# Mutational analysis of a nanobody designed against a bacterial ribonuclease P protein

The chosen site on the bacterial ribonuclease P protein component posed a mixed chemical problem. Nonpolar side chains lay among many arginines and histidines, across a helix, neighbouring strands and loops, so a binder had to fit a surface that was both partly hydrophobic and rich in positive charge. All structures and binding effects described here came from computation, and none was measured.

Target sequence: MTGSRIPPDEARGGNCERLLPGERLRRRADYLRCYRTGRRRHGAFAILYFVPNQLGHPRIGITASRKVGKAVARQKLKRRIREIYRRWKDRGKLPALDLVIHLKPEARGADFQAFQAELLHLFSGLLHRRERAG

Starting nanobody (VHH): QVKLQESGGGLVQPGGSLRLSCASSVPDFSRYIFGWYRQAPGKQRELVAGINPDGSTNYADSVKGRFTISRDDAKNTVFLQMNSLTTEDTAVYYCNAFKWEGGRSYDYWGQGTQVTVSS

Here is the predicted structure of the unmutated complex.
Amino acid sequence: MTGSRIPPDEARGGNCERLLPGERLRRRADYLRCYRTGRRRHGAFAILYFVPNQLGHPRIGITASRKVGKAVARQKLKRRIREIYRRWKDRGKLPALDLVIHLKPEARGADFQAFQAELLHLFSGLLHRRERAG
Amino acid sequence: QVKLQESGGGLVQPGGSLRLSCASSVPDFSRYIFGWYRQAPGKQRELVAGINPDGSTNYADSVKGRFTISRDDAKNTVFLQMNSLTTEDTAVYYCNAFKWEGGRSYDYWGQGTQVTVSS
Repeated sequence: MTGSRIPPDEARGGNCERLLPGERLRRRADYLRCYRTGRRRHGAFAILYFVPNQLGHPRIGITASRKVGKAVARQKLKRRIREIYRRWKDRGKLPALDLVIHLKPEARGADFQAFQAELLHLFSGLLHRRERAG
Repeated sequence: QVKLQESGGGLVQPGGSLRLSCASSVPDFSRYIFGWYRQAPGKQRELVAGINPDGSTNYADSVKGRFTISRDDAKNTVFLQMNSLTTEDTAVYYCNAFKWEGGRSYDYWGQGTQVTVSS
């Protein structure tokens, strides 16, 4: 996995925060399933689409419309989002769900620190899923 | 009908303080995650602070050390204590409530309260 620049610990060797291949959505059909049947959470810069899976662990995918920026800028933003997710301290508490992070046009030119704060807040909402028998 | 009602905004001088409240009629208040967002004129809305059902919190870098989010589940109210205000904190502040359970998600927004920091 090549990505955007990683923070000062960019040595990359042995970093436990690295995403494993099985932690990423790869197939178009899996993305479409999230869009068609998933739940949604709306933020200012992104919409989260998510649906339970049967894999025993979460997977993430990232999409961005062309309105977010040119291809290079979109790639850079996607890499930053994967890094935010990887380094998120509560990532291990996520239920087994497929999650698509869809970047809205408002993400174009967004202040990165504000964007990061929102993503972490949106992610934390996924930890508090409740299942009821009734 | 579920409603989130923000209050406590107003005009304040730089260096001053305000306390915002978000009164909520959501059922099962204690199960919701709450967030305060703000939108300044000509800018995109941004998260200011969030608070989880377990009481843990997160903050935008621009407000860390100055703002404190809290919740009172007995009163169905979320607060934002805003200290050391600067003109850059001028915005409409919005409350958001979110949860998901039983295959559904619930996502509610208030109408906002104006905060103006001006000398």

Residues were numbered sequentially along each chain, without an antibody numbering scheme. Each variant was made from, and compared with, the best design so far, termed the template.

## 1. N58->D/G102->N

Seemingly, the N58->D/G102->N variant's predicted affinity was far below the starting design's. In that template, CDR2 residue N58 had only grazed target A117 and H121, and CDR3 residue G102 had no consistent partner. The variant could not be placed reliably on the target. These sparse contacts did not explain the loss, and both mutations were discarded.

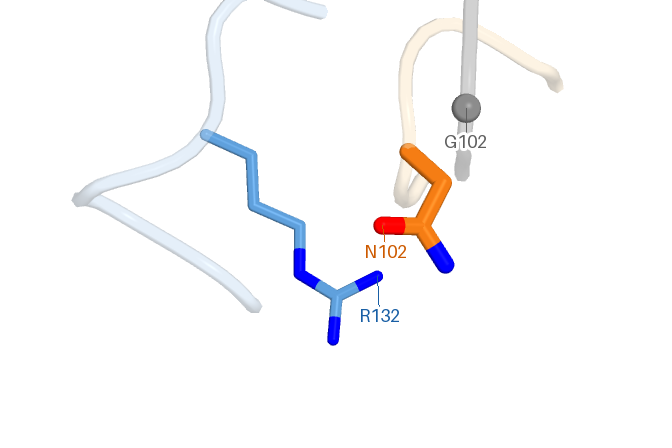
G102->N and target R132, with the old side chain in gray, the new one in orange and target residues in blue. These views use one predicted model apiece and draw its polar contacts as dashes; the text follows the consensus of the predictions, so the two can differ.

## 2. R31->H

The R31->H change seemed to help modelled binding. This CDR1 arginine had made no persistent contact, whereas histidine lay against target R130 and hydrogen-bonded to it. Removing a positive charge probably eased the approach to this basic loop, where binder E101 also gained a salt bridge with R130. Binder I33 shifted from target H121 and S124 to H128, and binder N96 lost its hydrogen bond to target R41. The variant became the template.

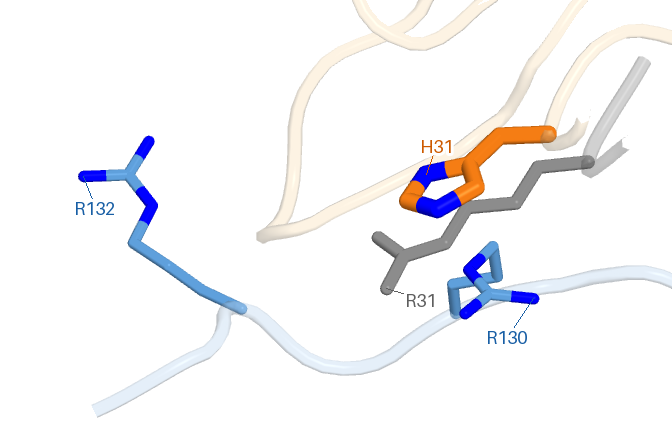
R31->H with target R130 and R132.

## 3. I33->R/F98->Y

Predicted affinity for the I33->R/F98->Y variant fell sharply. CDR1 residue I33 had rested on target G125 and H128, and CDR3 residue F98 on target R41, F50 and G125. No dependable binding mode emerged. A long cation beside the helix or a hydroxyl in a largely nonpolar contact could each have been responsible, and neither mutation was kept.

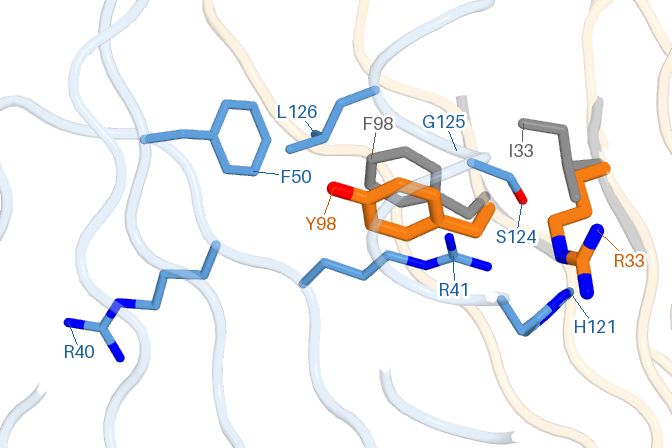
I33->R/F98->Y laid onto the template's pose, with target R40, R41, F50, H121, S124, G125 and L126.

## 4. N52->M/G103->Y

The N52->M/G103->Y variant's computed affinity appeared about the same as the template's. In CDR2, methionine kept the asparagine's contact with target H128 and also reached S124. In CDR3, tyrosine preserved the glycine's backbone hydrogen bond to target R39 while leaning against target R39 and P52. Binder N58 gained a hydrogen bond to target H121. The added contacts brought no clear benefit, so the template was unchanged.

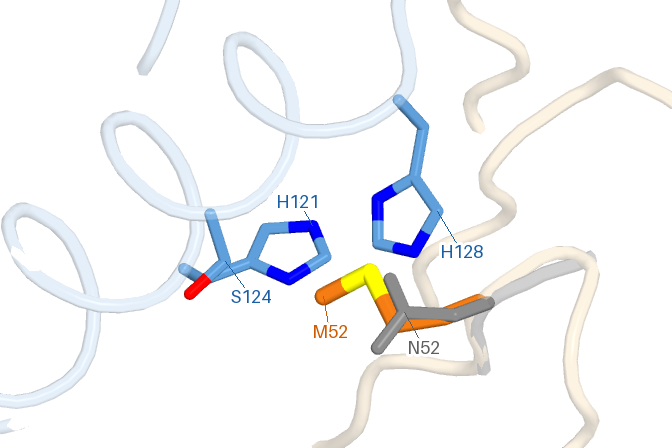
N52->M with target H121, S124 and H128.

## 5. N96->Q/S105->L

The N96->Q/S105->L change seemed to hurt predicted binding severely. In CDR3, N96 had only brushed target R41, but S105 had touched target R39 and hydrogen-bonded to the backbone of R40. The variant's position on the target was uncertain. Leucine lacks the serine hydroxyl, which offered a plausible cause, although glutamine may have contributed. Both were dropped.

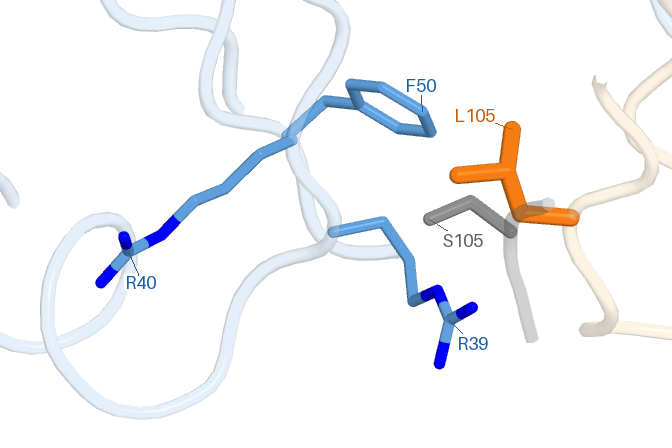
S105->L with target R39, R40 and F50.

## 6. F98->L

Predicted affinity for the F98->L variant dropped steeply. The binder's phenylalanine had spanned target R41 and F50 on the strands and G125 on the helix, and with leucine no reliable complex was obtained. Hydrophobicity alone therefore appeared insufficient, perhaps because a flat ring suited this space better. F98 was retained.

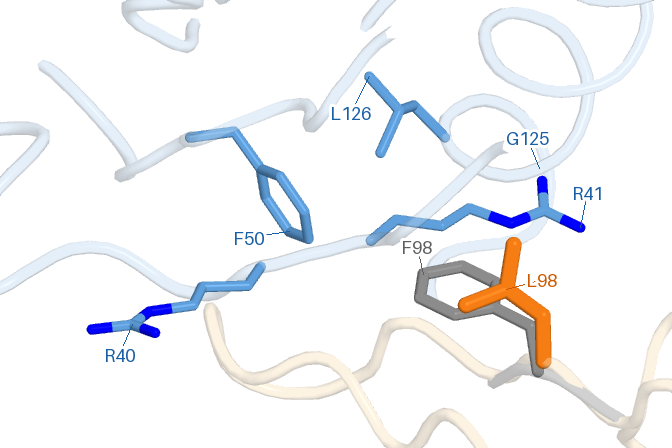
F98->L laid onto the template's pose, with target R40, R41, F50, G125 and L126.

## 7. I33->S/K99->R

The I33->S/K99->R variant's modelled affinity was seemingly higher than the template's. Binder I33 had pressed against target G125 and H128, whereas serine only skimmed these residues and R41. Neither lysine nor arginine at CDR3 position 99 held a stable contact. Binder N52 gained a hydrogen bond to target S124, binder D54 met target H128, and binder F98 reached target L126, while binder H31 and E101 lost their polar links to target R130. The smaller serine may have let its neighbours settle against the helix, but neither mutation was tested alone. Both were carried forward.

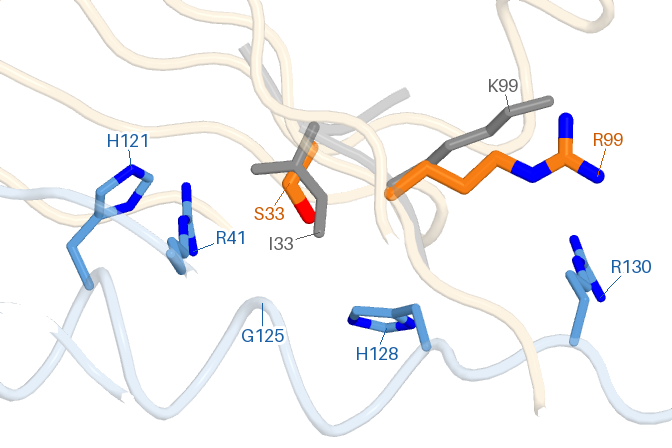
I33->S/K99->R with target R41, H121, G125, H128 and R130.

## 8. E101->D

The E101->D change seemed to do little to computed binding. The CDR3 glutamate had made glancing contact with target R39, R129 and R130, and the shorter aspartate formed a salt bridge with target R132. Binder D54 paired with target R129 and binder W100 reached target H128, but binder N52, P53 and D54 all left H128. These gains and losses may have cancelled, and the mutation was not adopted.

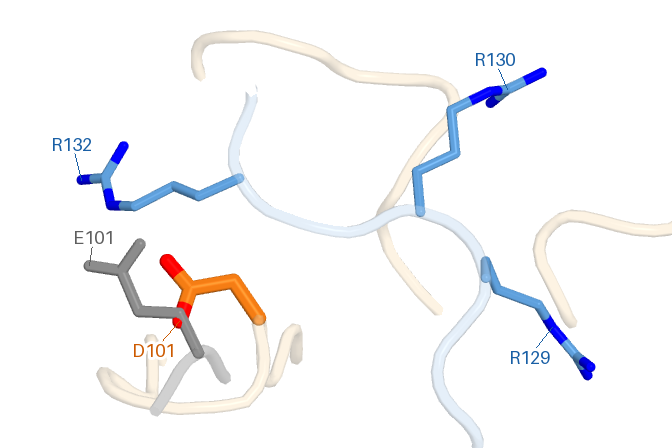
E101->D with target R129, R130 and R132.

## 9. S105->P

Predicted affinity for the S105->P variant went down greatly. Proline still touched target R39 but lacked the serine's hydrogen bond to the R40 backbone. Binder F98 also lost target F50, binder R45 lost target A44, and binder N52 no longer bonded to target S124, although binder N96 regained its bond to target R41. As with leucine, the missing hydroxyl was a likely cause, possibly compounded by proline's rigid backbone. Serine was kept.

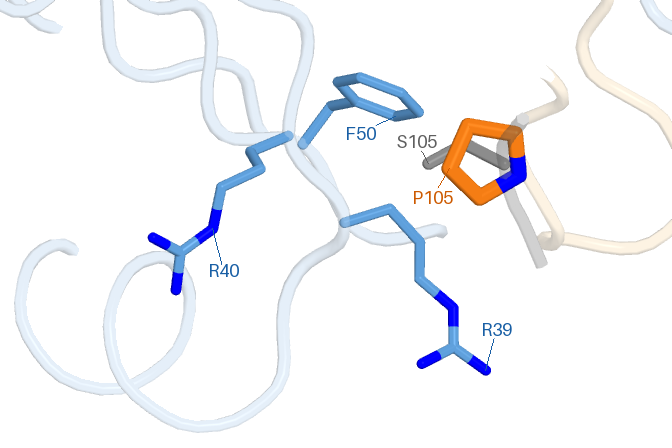
S105->P with target R39, R40 and F50.

## 10. F98->Y/W100->I

Seemingly, the F98->Y/W100->I variant had much lower predicted affinity than the template. Tyrosine retained target R41 but lost F50, G125 and L126. At CDR3 position 100, isoleucine kept target F50, R129 and a main-chain hydrogen bond with R130, but gave up tryptophan's contacts with target P95, L97 and L126, including a hydrogen bond to the L126 backbone. Nonpolar contact thus shrank at both positions, so neither could be blamed alone. The variant was set aside.

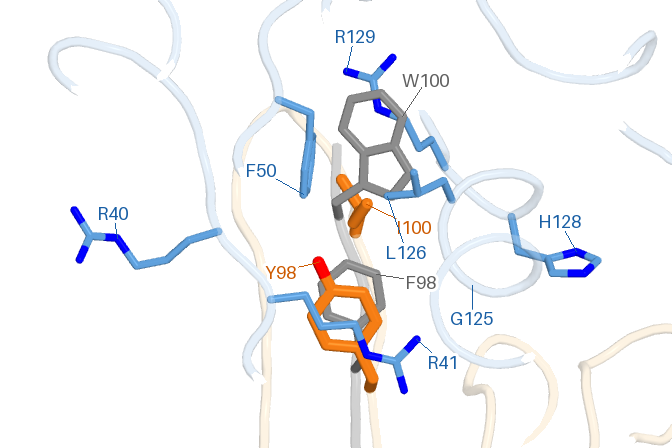
F98->Y/W100->I with target R40, R41, F50, G125, L126, H128 and R129.

## 11. F98->I

The F98->I change seemed to hurt modelled binding badly. The binder's ring had contacted target R41, F50, G125 and L126, whereas the isoleucine variant found no well-defined placement. Together with the leucine result, this suggested that a branched aliphatic group could not replace the ring. The template stood.

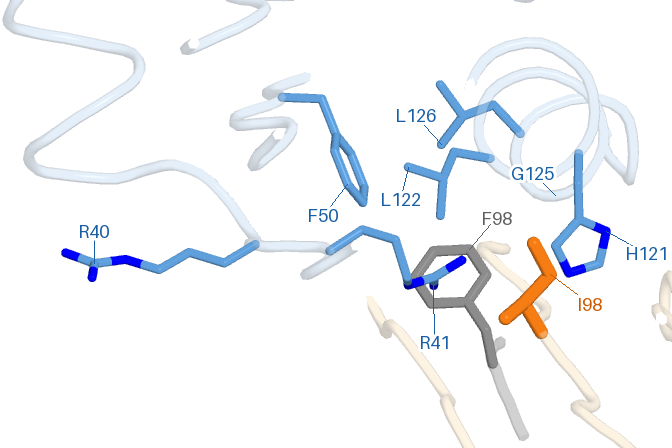
F98->I with target R40, R41, F50, H121, L122, G125 and L126.

## 12. G102->D

Predicted affinity for the G102->D variant stayed about the same. The binder's glycine had formed a backbone hydrogen bond to target R39. Aspartate exchanged this for a salt bridge with target R129, and binder H31 recovered its hydrogen bond to target R130. An exposed ion pair may gain little over hydration of the separate charges. Glycine was retained.

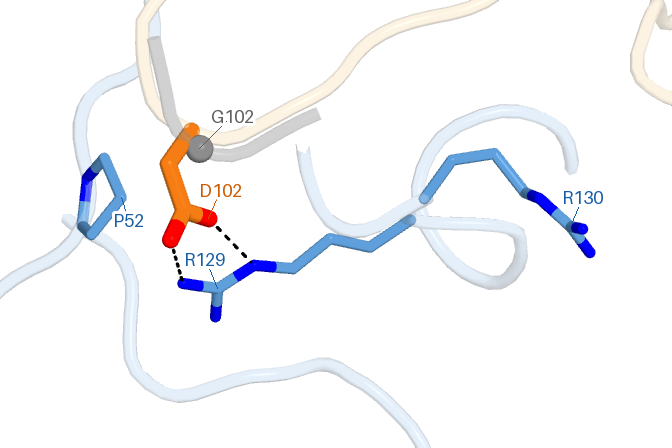
G102->D with target P52, R129 and R130.

## 13. P53->R

The P53->R variant's computed affinity appeared lower than the template's. The CDR2 proline had sat against target H128, whereas arginine hydrogen-bonded to the backbone of target L127. Binder N52 and D54 also lost H128, and N52 lost its bond to target S124. The new bond probably could not compensate for this wider loosening of CDR2, and the mutation was rejected.

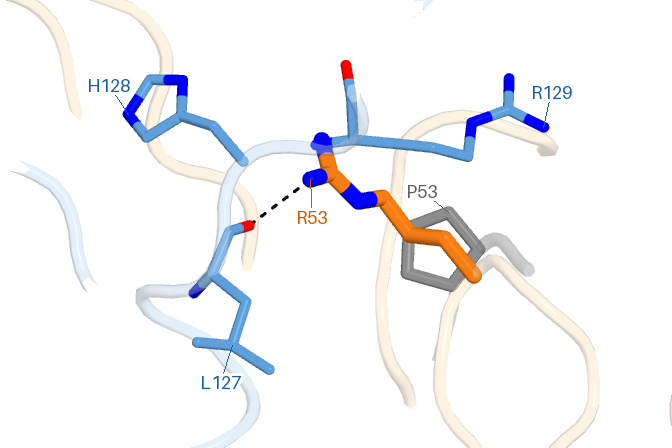
P53->R with target L127, H128 and R129.

## 14. N58->M

The N58->M change seemed to help predicted binding. The binder's asparagine had touched target H121, and methionine extended this contact to L120. Its flexible, nonpolar side chain plausibly covered this part of the helix better than a short amide. Binder R99 also came close to target R130, a potentially repulsive pairing, but the variant nonetheless became the template.

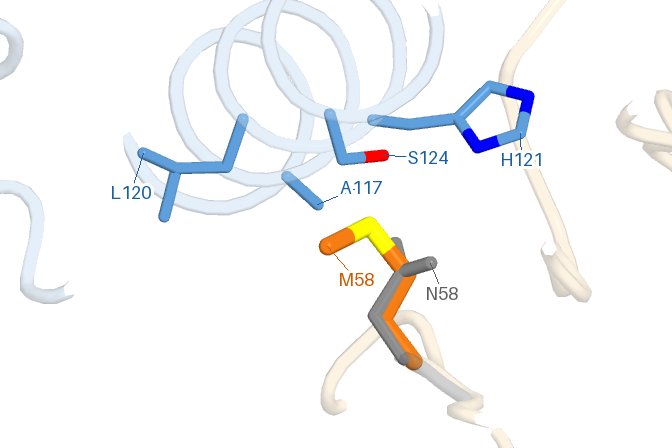
N58->M with target A117, L120, H121 and S124.

## 15. W100->F

Predicted affinity for the W100->F variant declined markedly. Phenylalanine kept target F50, L97 and L126 but lost target P52, P95 and R129, as well as the hydrogen bonds to the L126 and R130 backbones. Binder H31 left target R130, and binder N52 and P53 left target H128, although binder N96 bonded to target R41 again. Both the indole's size and its NH donor probably mattered, and tryptophan was kept.

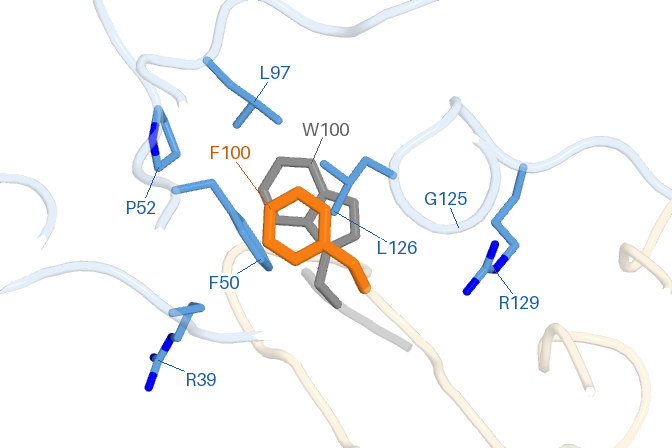
W100->F with target R39, F50, P52, L97, G125, L126 and R129.

## Final design and preferences of the target

The best design was variant 14, which carried R31->H/I33->S/N58->M/K99->R. Its interface was modelled with confidence, and its predicted binding was far stronger than that of the starting nanobody.

Final sequence: QVKLQESGGGLVQPGGSLRLSCASSVPDFSHYSFGWYRQAPGKQRELVAGINPDGSTMYADSVKGRFTISRDDAKNTVFLQMNSLTTEDTAVYYCNAFRWEGGRSYDYWGQGTQVTVSS

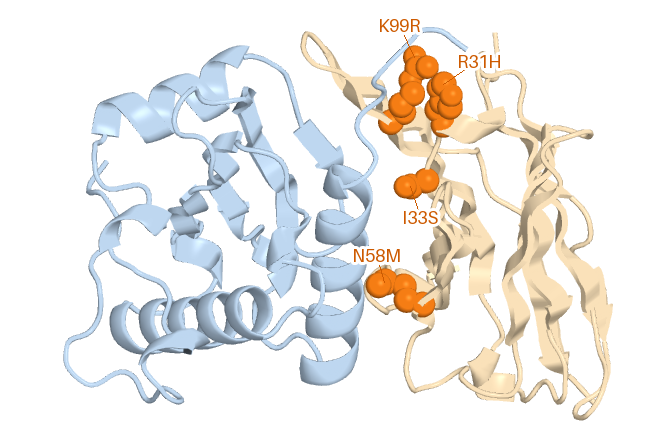
The final complex, with the target in pale blue, the binder in pale orange and side chains that differed from the start as orange spheres.

The predictions favored an interface centred on CDR3, with phenylalanine at binder position 98 against target R41, F50, G125 and L126, and tryptophan at 100 covering the adjacent nonpolar patch and bonding to the L126 backbone. They also favored serine at binder position 105, whose hydroxyl could engage the target R40 backbone.

Around this core, the preferred binder residues were methionine at 58 against target L120 and H121, proline at 53 against target H128, and histidine over arginine at 31 beside target R130. Serine at binder position 33 was favored only as tested, together with arginine at 99.

The predictions argued against aliphatic residues at binder position 98, a smaller side chain at 100, loss of the hydroxyl at 105 and arginine at 53. Despite the target's many arginines, new salt bridges from binder positions 101 and 102 brought no clear predicted gain, suggesting that a close nonpolar fit and hydrogen bonds to the target backbone counted for more.